# Substitutions in a minibinder against a Bacteroidales ribosomal subunit interface protein

The target was the ribosomal subunit interface protein from Bacteroidales.

Target sequence: MNVRIKAIHFEIADRLVNFINKKTERIGRRNPEIDTFDVNLNLIKPETALNKEVTIRVAIPQNGEIVASKTADTFEEAFDVAVEAVEKQLEKRAARNK

Starting binder sequence: MSFRELLRRAFRRALRRELEALGYFERRVEALLRVYDGFFKAPDPEEGRPAALEVAKRASEEVRRQFEASEGYMKQMYFAIERRLRRRLARQ

Modelled complex:
């Protein structure tokens, strides 16, 4: 699984990269069919609530793309919620293919 | 305290919170705060940008990159805080 992390409006700190990589390793082990796992972090509007946005795009060969986008007051929380949404979509796809 | 001093203090507090939320360690937060101290010293941030960029370059290549990546967002934050403070003072 190829993991790509991109930040918009800031340079991502190593602590946050390590947080993301650690959590995506488990997803990759449980879902070997995933080709790419793209994580985009964006600062939206300063001085507003829920202004840390995480968008996850998962590419699965011959099975299209899963996309989830969530906002929170921290990037860690936004990432965790976005991962949860991705995992639910992966589960639904597995159920449909049975 | 003057409006400009009030604004700079409010911005510095907000900037520290944002940089910490972005995951930077204390030493890096302090370096970036020094860059932005120069950036908003003048009434027009574009007048302060060359001095801010020089402070960032002297600190490190990492600080320079981090400043350039975030300066647009932090400028928007500065003006959002300014608008809020002006509205508050107009109600007094």
């Amino acid at each position: 699984m190829n993991v790509r992390i991109k930040a918009i409006h800031f340079e991502i700190a190593d602590r946050l990269v390590n947080f993301i990589n650690k959590k995506t390793e488990r997803i990759g082990r449980r879902n070997p069919e995933i080709d790419t796992f793209d994580v985009n972090l964006n600062l939206i509007k300063p001085e507003t609530a829920l202004n840390k946005e995480v968008t996850i795009r998962v590419a699965i060969p011959q099975n299209g793309e899963i996309v989830a986008s969530k906002t929170a007051d921290t990037f860690e929380e936004a990432f965790d919620v976005a991962v949860e949404a991705v995992e639910k979509q992966l589960e639904k796809r597995a159920a449909r293919n049975k | 305290m003057s409006f400009r001093e009030l604004l700079r203090r409010a911005f510095r507090r907000a900037l520290r919170r944002e940089l910490e939320a972005l995951g930077y360690f204390e030493r890096r937060v302090e370096a970036l705060l020094r860059v932005y101290d120069g950036f908003f010293k003048a009434p027009d941030p574009e007048e302060g940008r060359p001095a801010a960029l020089e402070v960032a370059k002297r600190a490190s290549e990492e600080v320079r990159r981090q400043f350039e990546a975030s300066e647009g967002y932090m400028k928007q934050m500065y003006f959002a805080i300014e608008r809020r403070l002006r509205r508050r003072l107009a109600r007094q």

No measurements were involved; every structure and outcome described here was predicted.

## Binder helices and loop facing the target's loops

Trial 1 made the edit M77L in binder helix 4, where Met77 lay against target Pro46 and Glu47. The binder bearing M77L was predicted to engage the target less tightly than the starting design, which remained the baseline (the best design so far). Leu77 touched the same residues, so the contacts did not explain the loss; a branched side chain may have fitted this surface less well than flexible methionine.

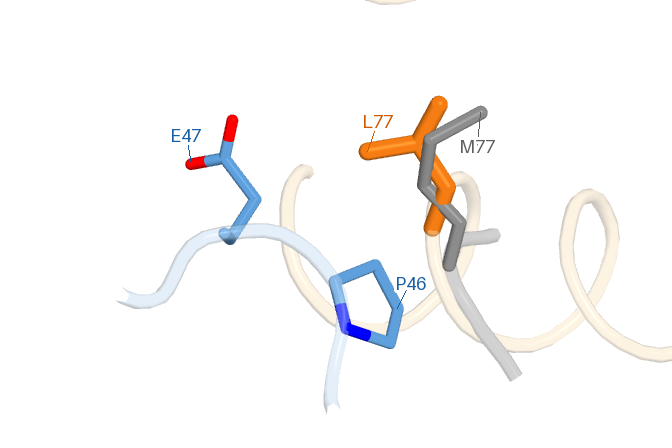
The M77L edit beside target Pro46 and Glu47, with the old side chain gray, the new one orange and target residues blue. Here and below, any dashes link polar atoms that lie close in one sampled model; some don't hold up in repeat predictions, and the text doesn't count them.

Trial 2 introduced Y24H in a binder loop, where Tyr24 hydrogen-bonded to the backbone of target Glu11 and rested on target Ala13. The computed verdict was an impaired binder. His24 kept the Ala13 contact but lost the hydrogen bond, probably because it lacked the reach of the tyrosine hydroxyl.

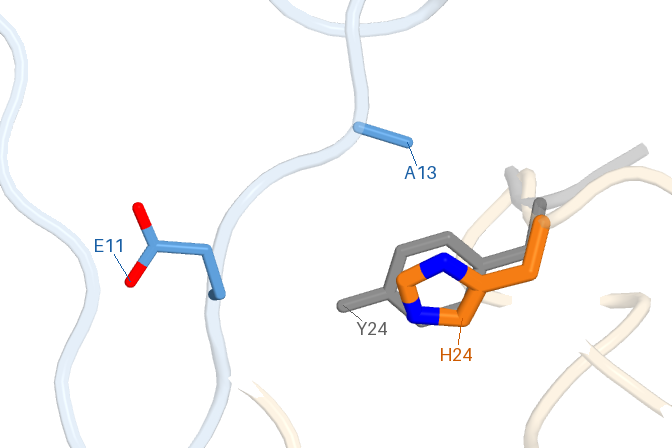
The Y24H edit with target Glu11 and Ala13.

Trial 3 tested Q66R in helix 4, where binder Gln66 leaned against target Glu11. Carrying Q66R, the design was predicted to be a far weaker binder than the baseline. The complex could not be modelled reliably, leaving the cause unclear, although a positive charge near Glu11 was evidently no guarantee of a gain.

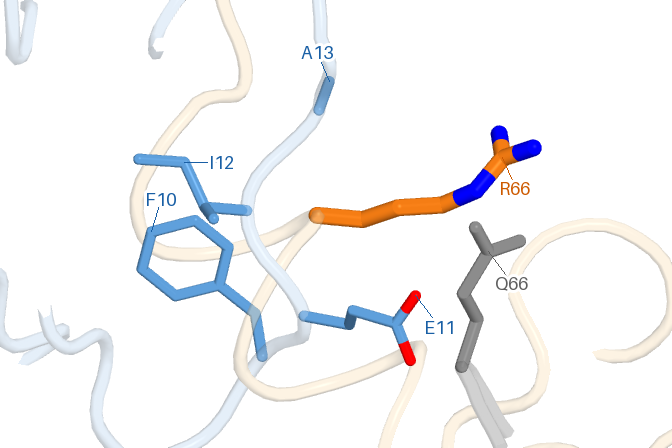
Q66R superimposed on the earlier design's pose, with target Phe10, Glu11, Ile12 and Ala13.

Trial 4 applied M77Y to the binder methionine lying on target Pro46 and Glu47. With M77Y included, the binder was expected to underperform the baseline by a wide margin. No dependable bound arrangement emerged. Taken with the leucine result, this suggested that the site preferred a slender, unbranched side chain.

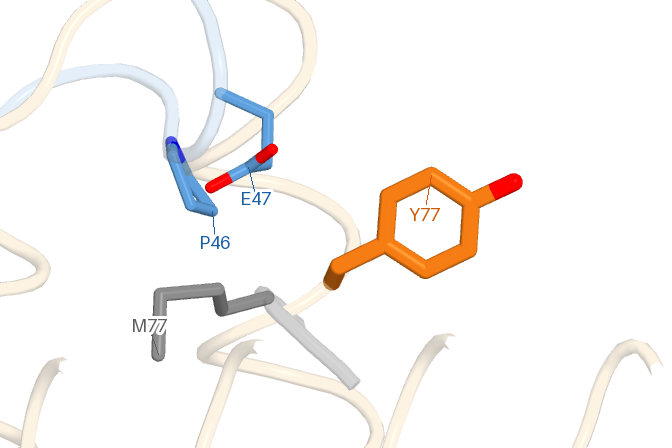
M77Y superimposed on the earlier design's pose, with target Pro46 and Glu47.

Trial 5 placed L22E in helix 1, where binder Leu22 nestled among target Phe10, Leu43 and Phe75. In this variant, the modelled interaction with the target was strongly disfavoured. The binder's placement became uncertain, plausibly because burying a carboxylate among nonpolar side chains strips it of water without supplying a partner.

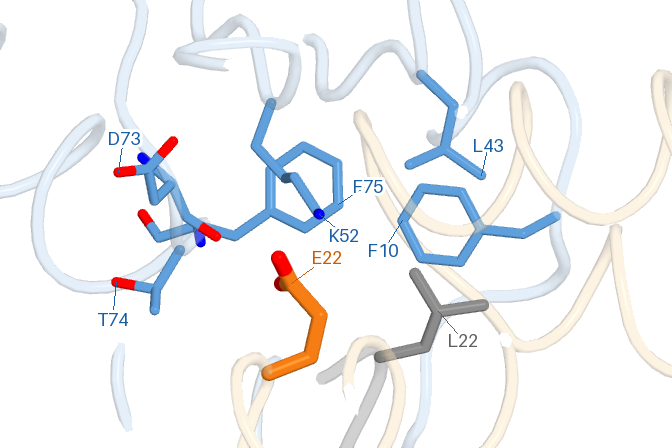
L22E superimposed on the earlier design's pose, with target residues including Phe10, Leu43 and Phe75.

Trial 6 made the edit Y24M at the binder tyrosine that bonded to the target's Glu11 backbone and touched its Ala13. Once the binder acquired Y24M, the complex was predicted to be much less stable. Met24 made no persistent target contact. Elsewhere, binder Gln66 gained a hydrogen bond to the Glu11 backbone, binder Tyr73 met target His9, and binder Ala80 left target Glu47. Both replacements of Tyr24 had lost its hydrogen bond, and the further loss of Ala13 packing may explain the larger penalty with methionine.

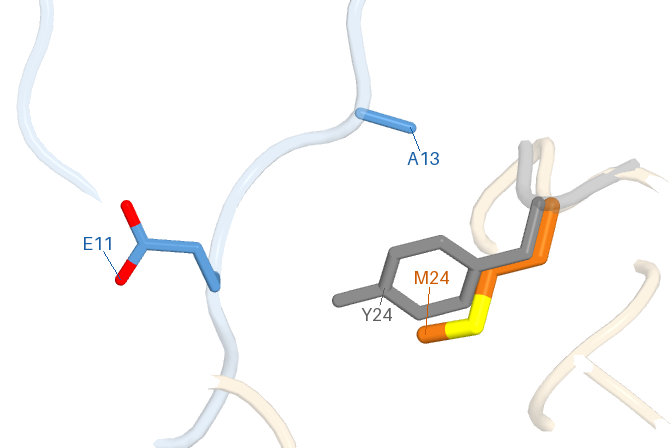
The Y24M edit with target Glu11 and Ala13.

## Binder helix 4 near target Phe10 and Glu47

Trial 7 introduced S70N where binder Ser70 sat against target Phe10. The binder bearing S70N was predicted to engage the target more tightly, and it became the baseline. Asn70 hydrogen-bonded to the backbone of target Glu11, while binder Leu22 and Gly23 gained main-chain hydrogen bonds with target Ala13 and Arg15, respectively. In exchange, binder Leu22 lost its packing on target Phe75, binder Arg65 and Gln66 lost theirs on Glu11, and binder Glu18 approached the like-charged target Glu47. The longer amide side chain probably helped settle the binder along the target backbone, outweighing these costs.

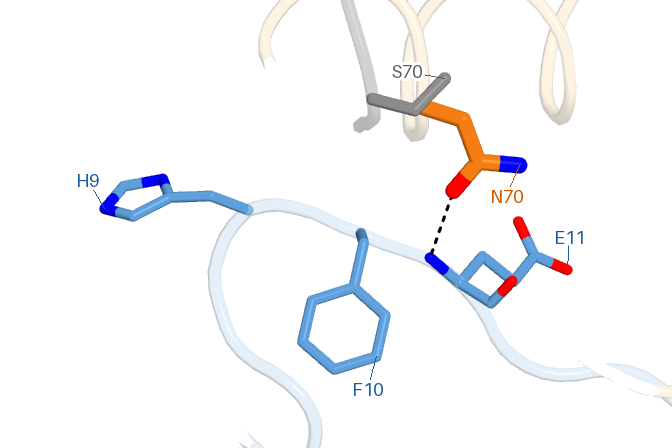
The S70N edit with target His9, Phe10 and Glu11.

Trial 8 tested A80E where binder Ala80 abutted target Glu47. The prediction was a severely impaired binder relative to the new baseline. No trustworthy pose was obtained, but repulsion between neighbouring carboxylates was a likely cause, perhaps compounded by the added bulk.

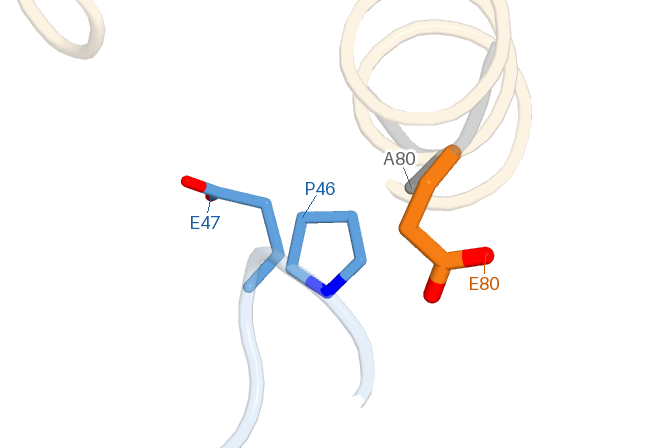
A80E superimposed on the earlier design's pose, with target Pro46 and Glu47.

## Binder helix 1 and the adjoining loop

Trial 9 made the edit A21R in helix 1, where binder Ala21 only grazed target Arg15, Leu16, Lys52 and Phe75. Carrying A21R, the design was expected to bind far more weakly than the baseline. Its contacts could not be assigned with confidence. Arginine may have been too large for the gap, and it also brought positive charge towards Arg15 and Lys52.

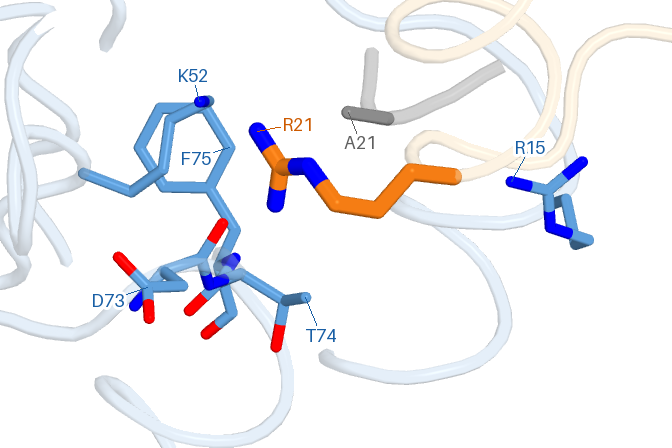
A21R superimposed on the earlier design's pose, with target residues including Arg15, Lys52 and Phe75.

Trial 10 introduced A14L earlier in the same helix, where binder Ala14 made slight contact with target Glu47. With A14L present, predicted binding fell far short of the baseline. The model settled on no reliable complex. The sparse original contact offered little explanation, though leucine might have crowded the target loop or neighbouring binder residues.

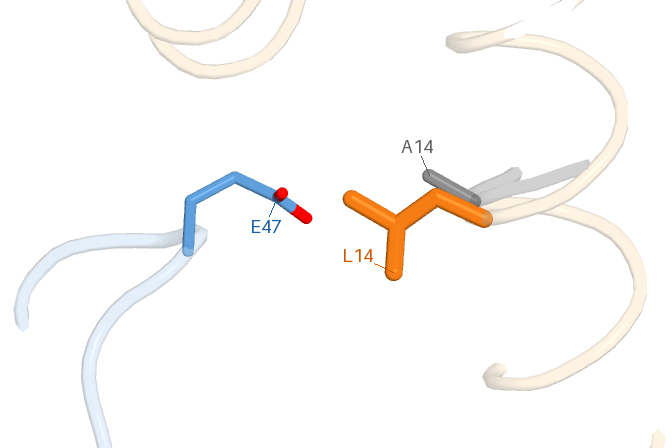
A14L superimposed on the earlier design's pose, with target Glu47.

Trial 11 applied A21F to the binder alanine bordering target Arg15, Leu16, Lys52 and Phe75. Interaction with the target was computed to be heavily disfavoured in this variant, and the bound geometry was unresolved. Because phenylalanine is neutral, size seemed a better explanation than charge alone for the results at this position.

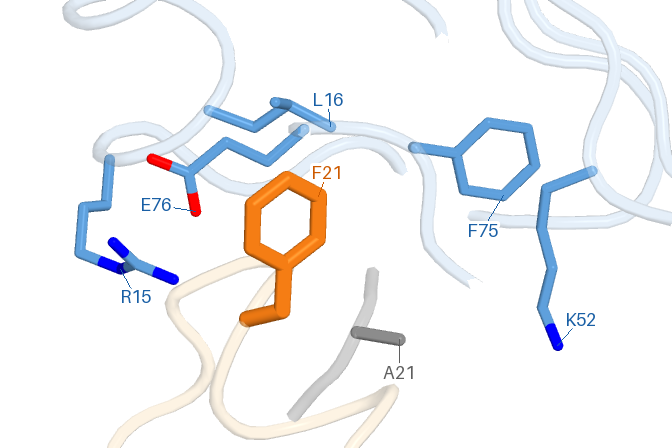
The A21F edit with target Arg15, Leu16, Lys52, Phe75 and Glu76.

Trial 12 tested F25M in the loop, where binder Phe25 lay across target Asp14 and Arg15. When the binder acquired F25M, the predicted complex became more stable, and the edit joined S70N in the baseline. Met25 stayed against Arg15 but no longer packed against Asp14. No new contact accounted for the gain; a flexible chain may simply have fitted alongside the arginine more easily than a rigid ring.

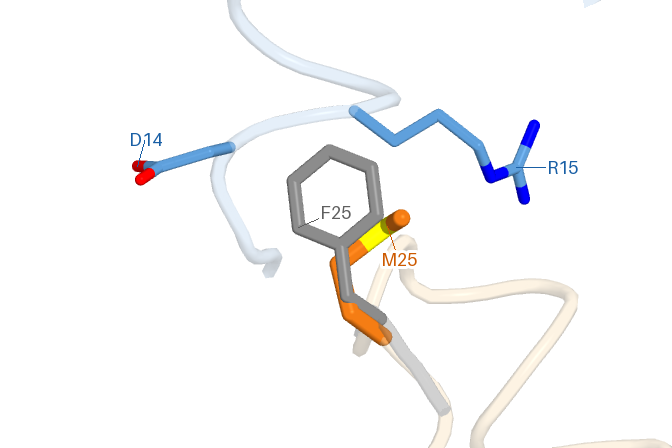
The F25M edit with target Asp14 and Arg15.

Trial 13 placed A14R at the binder alanine that lightly brushed target Glu47. The binder bearing A14R was predicted to hold the target much less tightly than the updated baseline. No credible pose supported the salt bridge that the charges might suggest. As leucine had also fared poorly, the position appeared to need a small residue.

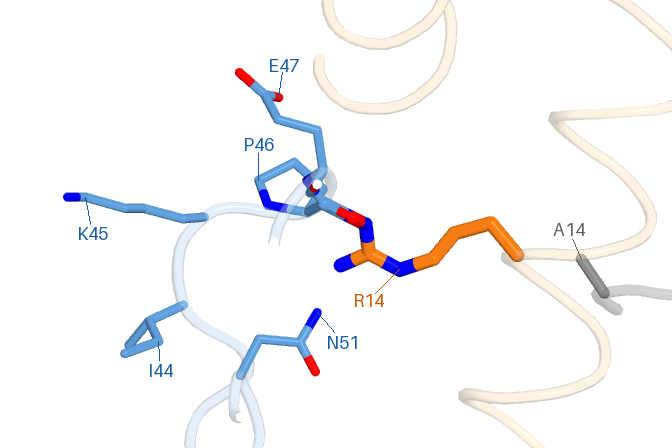
The A14R edit with target Ile44, Lys45, Pro46, Glu47 and Asn51.

## Binder positions around the target segment from Phe10 to Leu16

Trial 14 made the edit R65Y in helix 4, where binder Arg65 formed a salt bridge with target Glu11. The computed verdict was a greatly impaired binder. The variant could not be positioned with confidence, but tyrosine cannot supply the positive charge, so loss of the ion pair was a reasonable explanation.

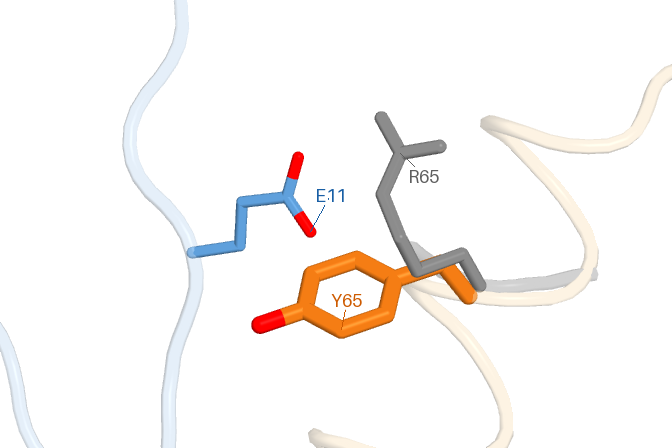
R65Y superimposed on the earlier design's pose, with target Glu11.

Trial 15 introduced A21I where binder Ala21 now skimmed target Leu16, Lys52 and Phe75. Carrying A21I, the design was modelled as a much weaker binder than the baseline, with no well-defined placement. Charged, aromatic and branched aliphatic replacements had all been costly here, which pointed to a shortage of space.

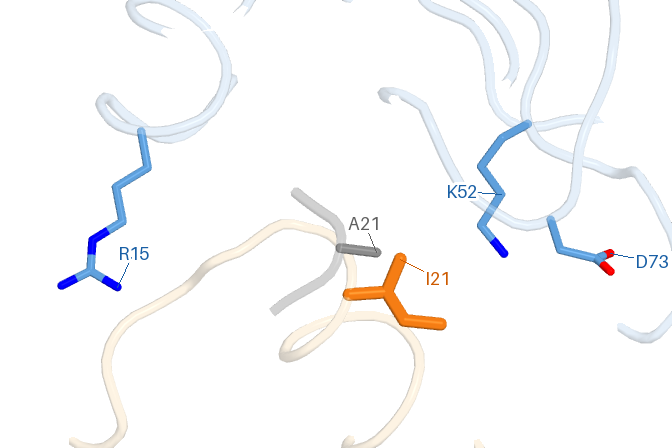
The A21I edit with target Arg15, Lys52 and Asp73.

Trial 16 tested A69H in helix 4, where binder Ala69 shared a main-chain hydrogen bond with target Phe10. With A69H included, the binder was predicted to lag far behind the baseline. His69 lost that bond and only brushed target His9. Binder Leu22 also came away from target Ile12 and Leu43, and binder Gly23 lost its backbone bond to target Arg15. The ring probably prevented the close approach that alanine allowed, disturbing the wider interface.

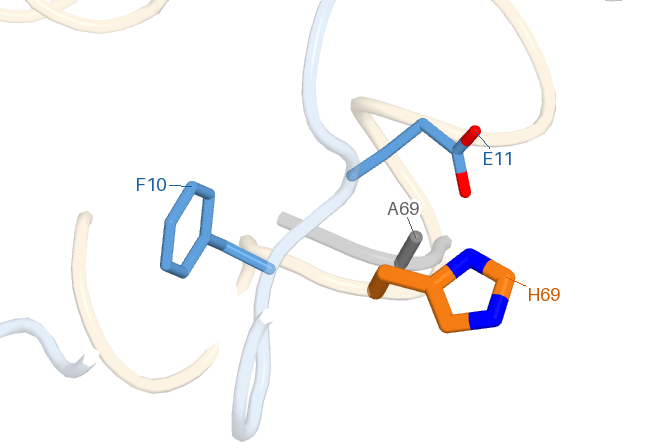
The A69H edit with target Phe10 and Glu11.

Trial 17 applied N70S, restoring serine where binder Asn70 touched target Phe10 and hydrogen-bonded to the target's Glu11 backbone. The predicted interaction was strongly disfavoured relative to the baseline. Ser70 kept the Phe10 contact but not the hydrogen bond, and binder Leu22 lost both its packing on target Ile12 and its backbone bond to target Ala13. Binder Gln66 regained contact with Glu11 and binder Glu18 moved away from target Glu47, but these changes did not compensate. The reversal supported the inference that Asn70 helped align the binder with this segment.

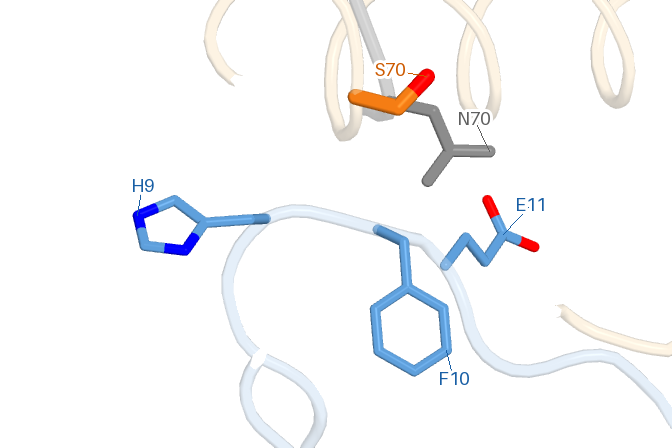
The N70S edit with target His9, Phe10 and Glu11.

## The interface as a whole

The best design carried S70N and F25M. It was predicted to bind far better than the starting design, and its interface was modelled with confidence.

Final binder sequence: MSFRELLRRAFRRALRRELEALGYMERRVEALLRVYDGFFKAPDPEEGRPAALEVAKRASEEVRRQFEANEGYMKQMYFAIERRLRRRLARQ

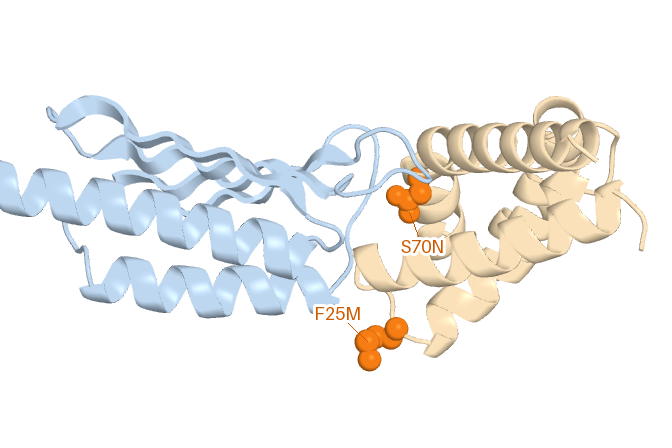
The final complex, with the target pale blue, the binder pale orange and the side chains changed by S70N and F25M as orange spheres.

The predictions favoured a binder that hydrogen-bonded to the target backbone between Phe10 and Arg15, using the side chains of binder Tyr24 and Asn70 and the main chain of binder Leu22, Gly23 and Ala69. They also favoured a nonpolar residue at binder position 22, where leucine finally lay among target Phe10, Ile12, Leu43 and Phe75. Flexible methionine was preferred at binder position 25, against target Arg15, and at position 77, against target Pro46 and Glu47. A positive side chain suited binder position 65, opposite target Glu11.

Other modelled contacts went untested. These included salt bridges from binder Arg17 and Arg84 to target Glu47 and from binder Glu18 to target Lys52, and the contacts of binder Tyr73 with target Leu43, Pro46 and Asn51.

The predictions argued against enlarging binder Ala14, Ala21 or Ala69, placing glutamate at position 22 or 80, placing arginine at position 66, or shortening the hydrogen-bonding side chains at positions 24 and 70. On this target, light contact did not imply spare room, and a nearby opposite charge was not sufficient reason to add a long, charged side chain.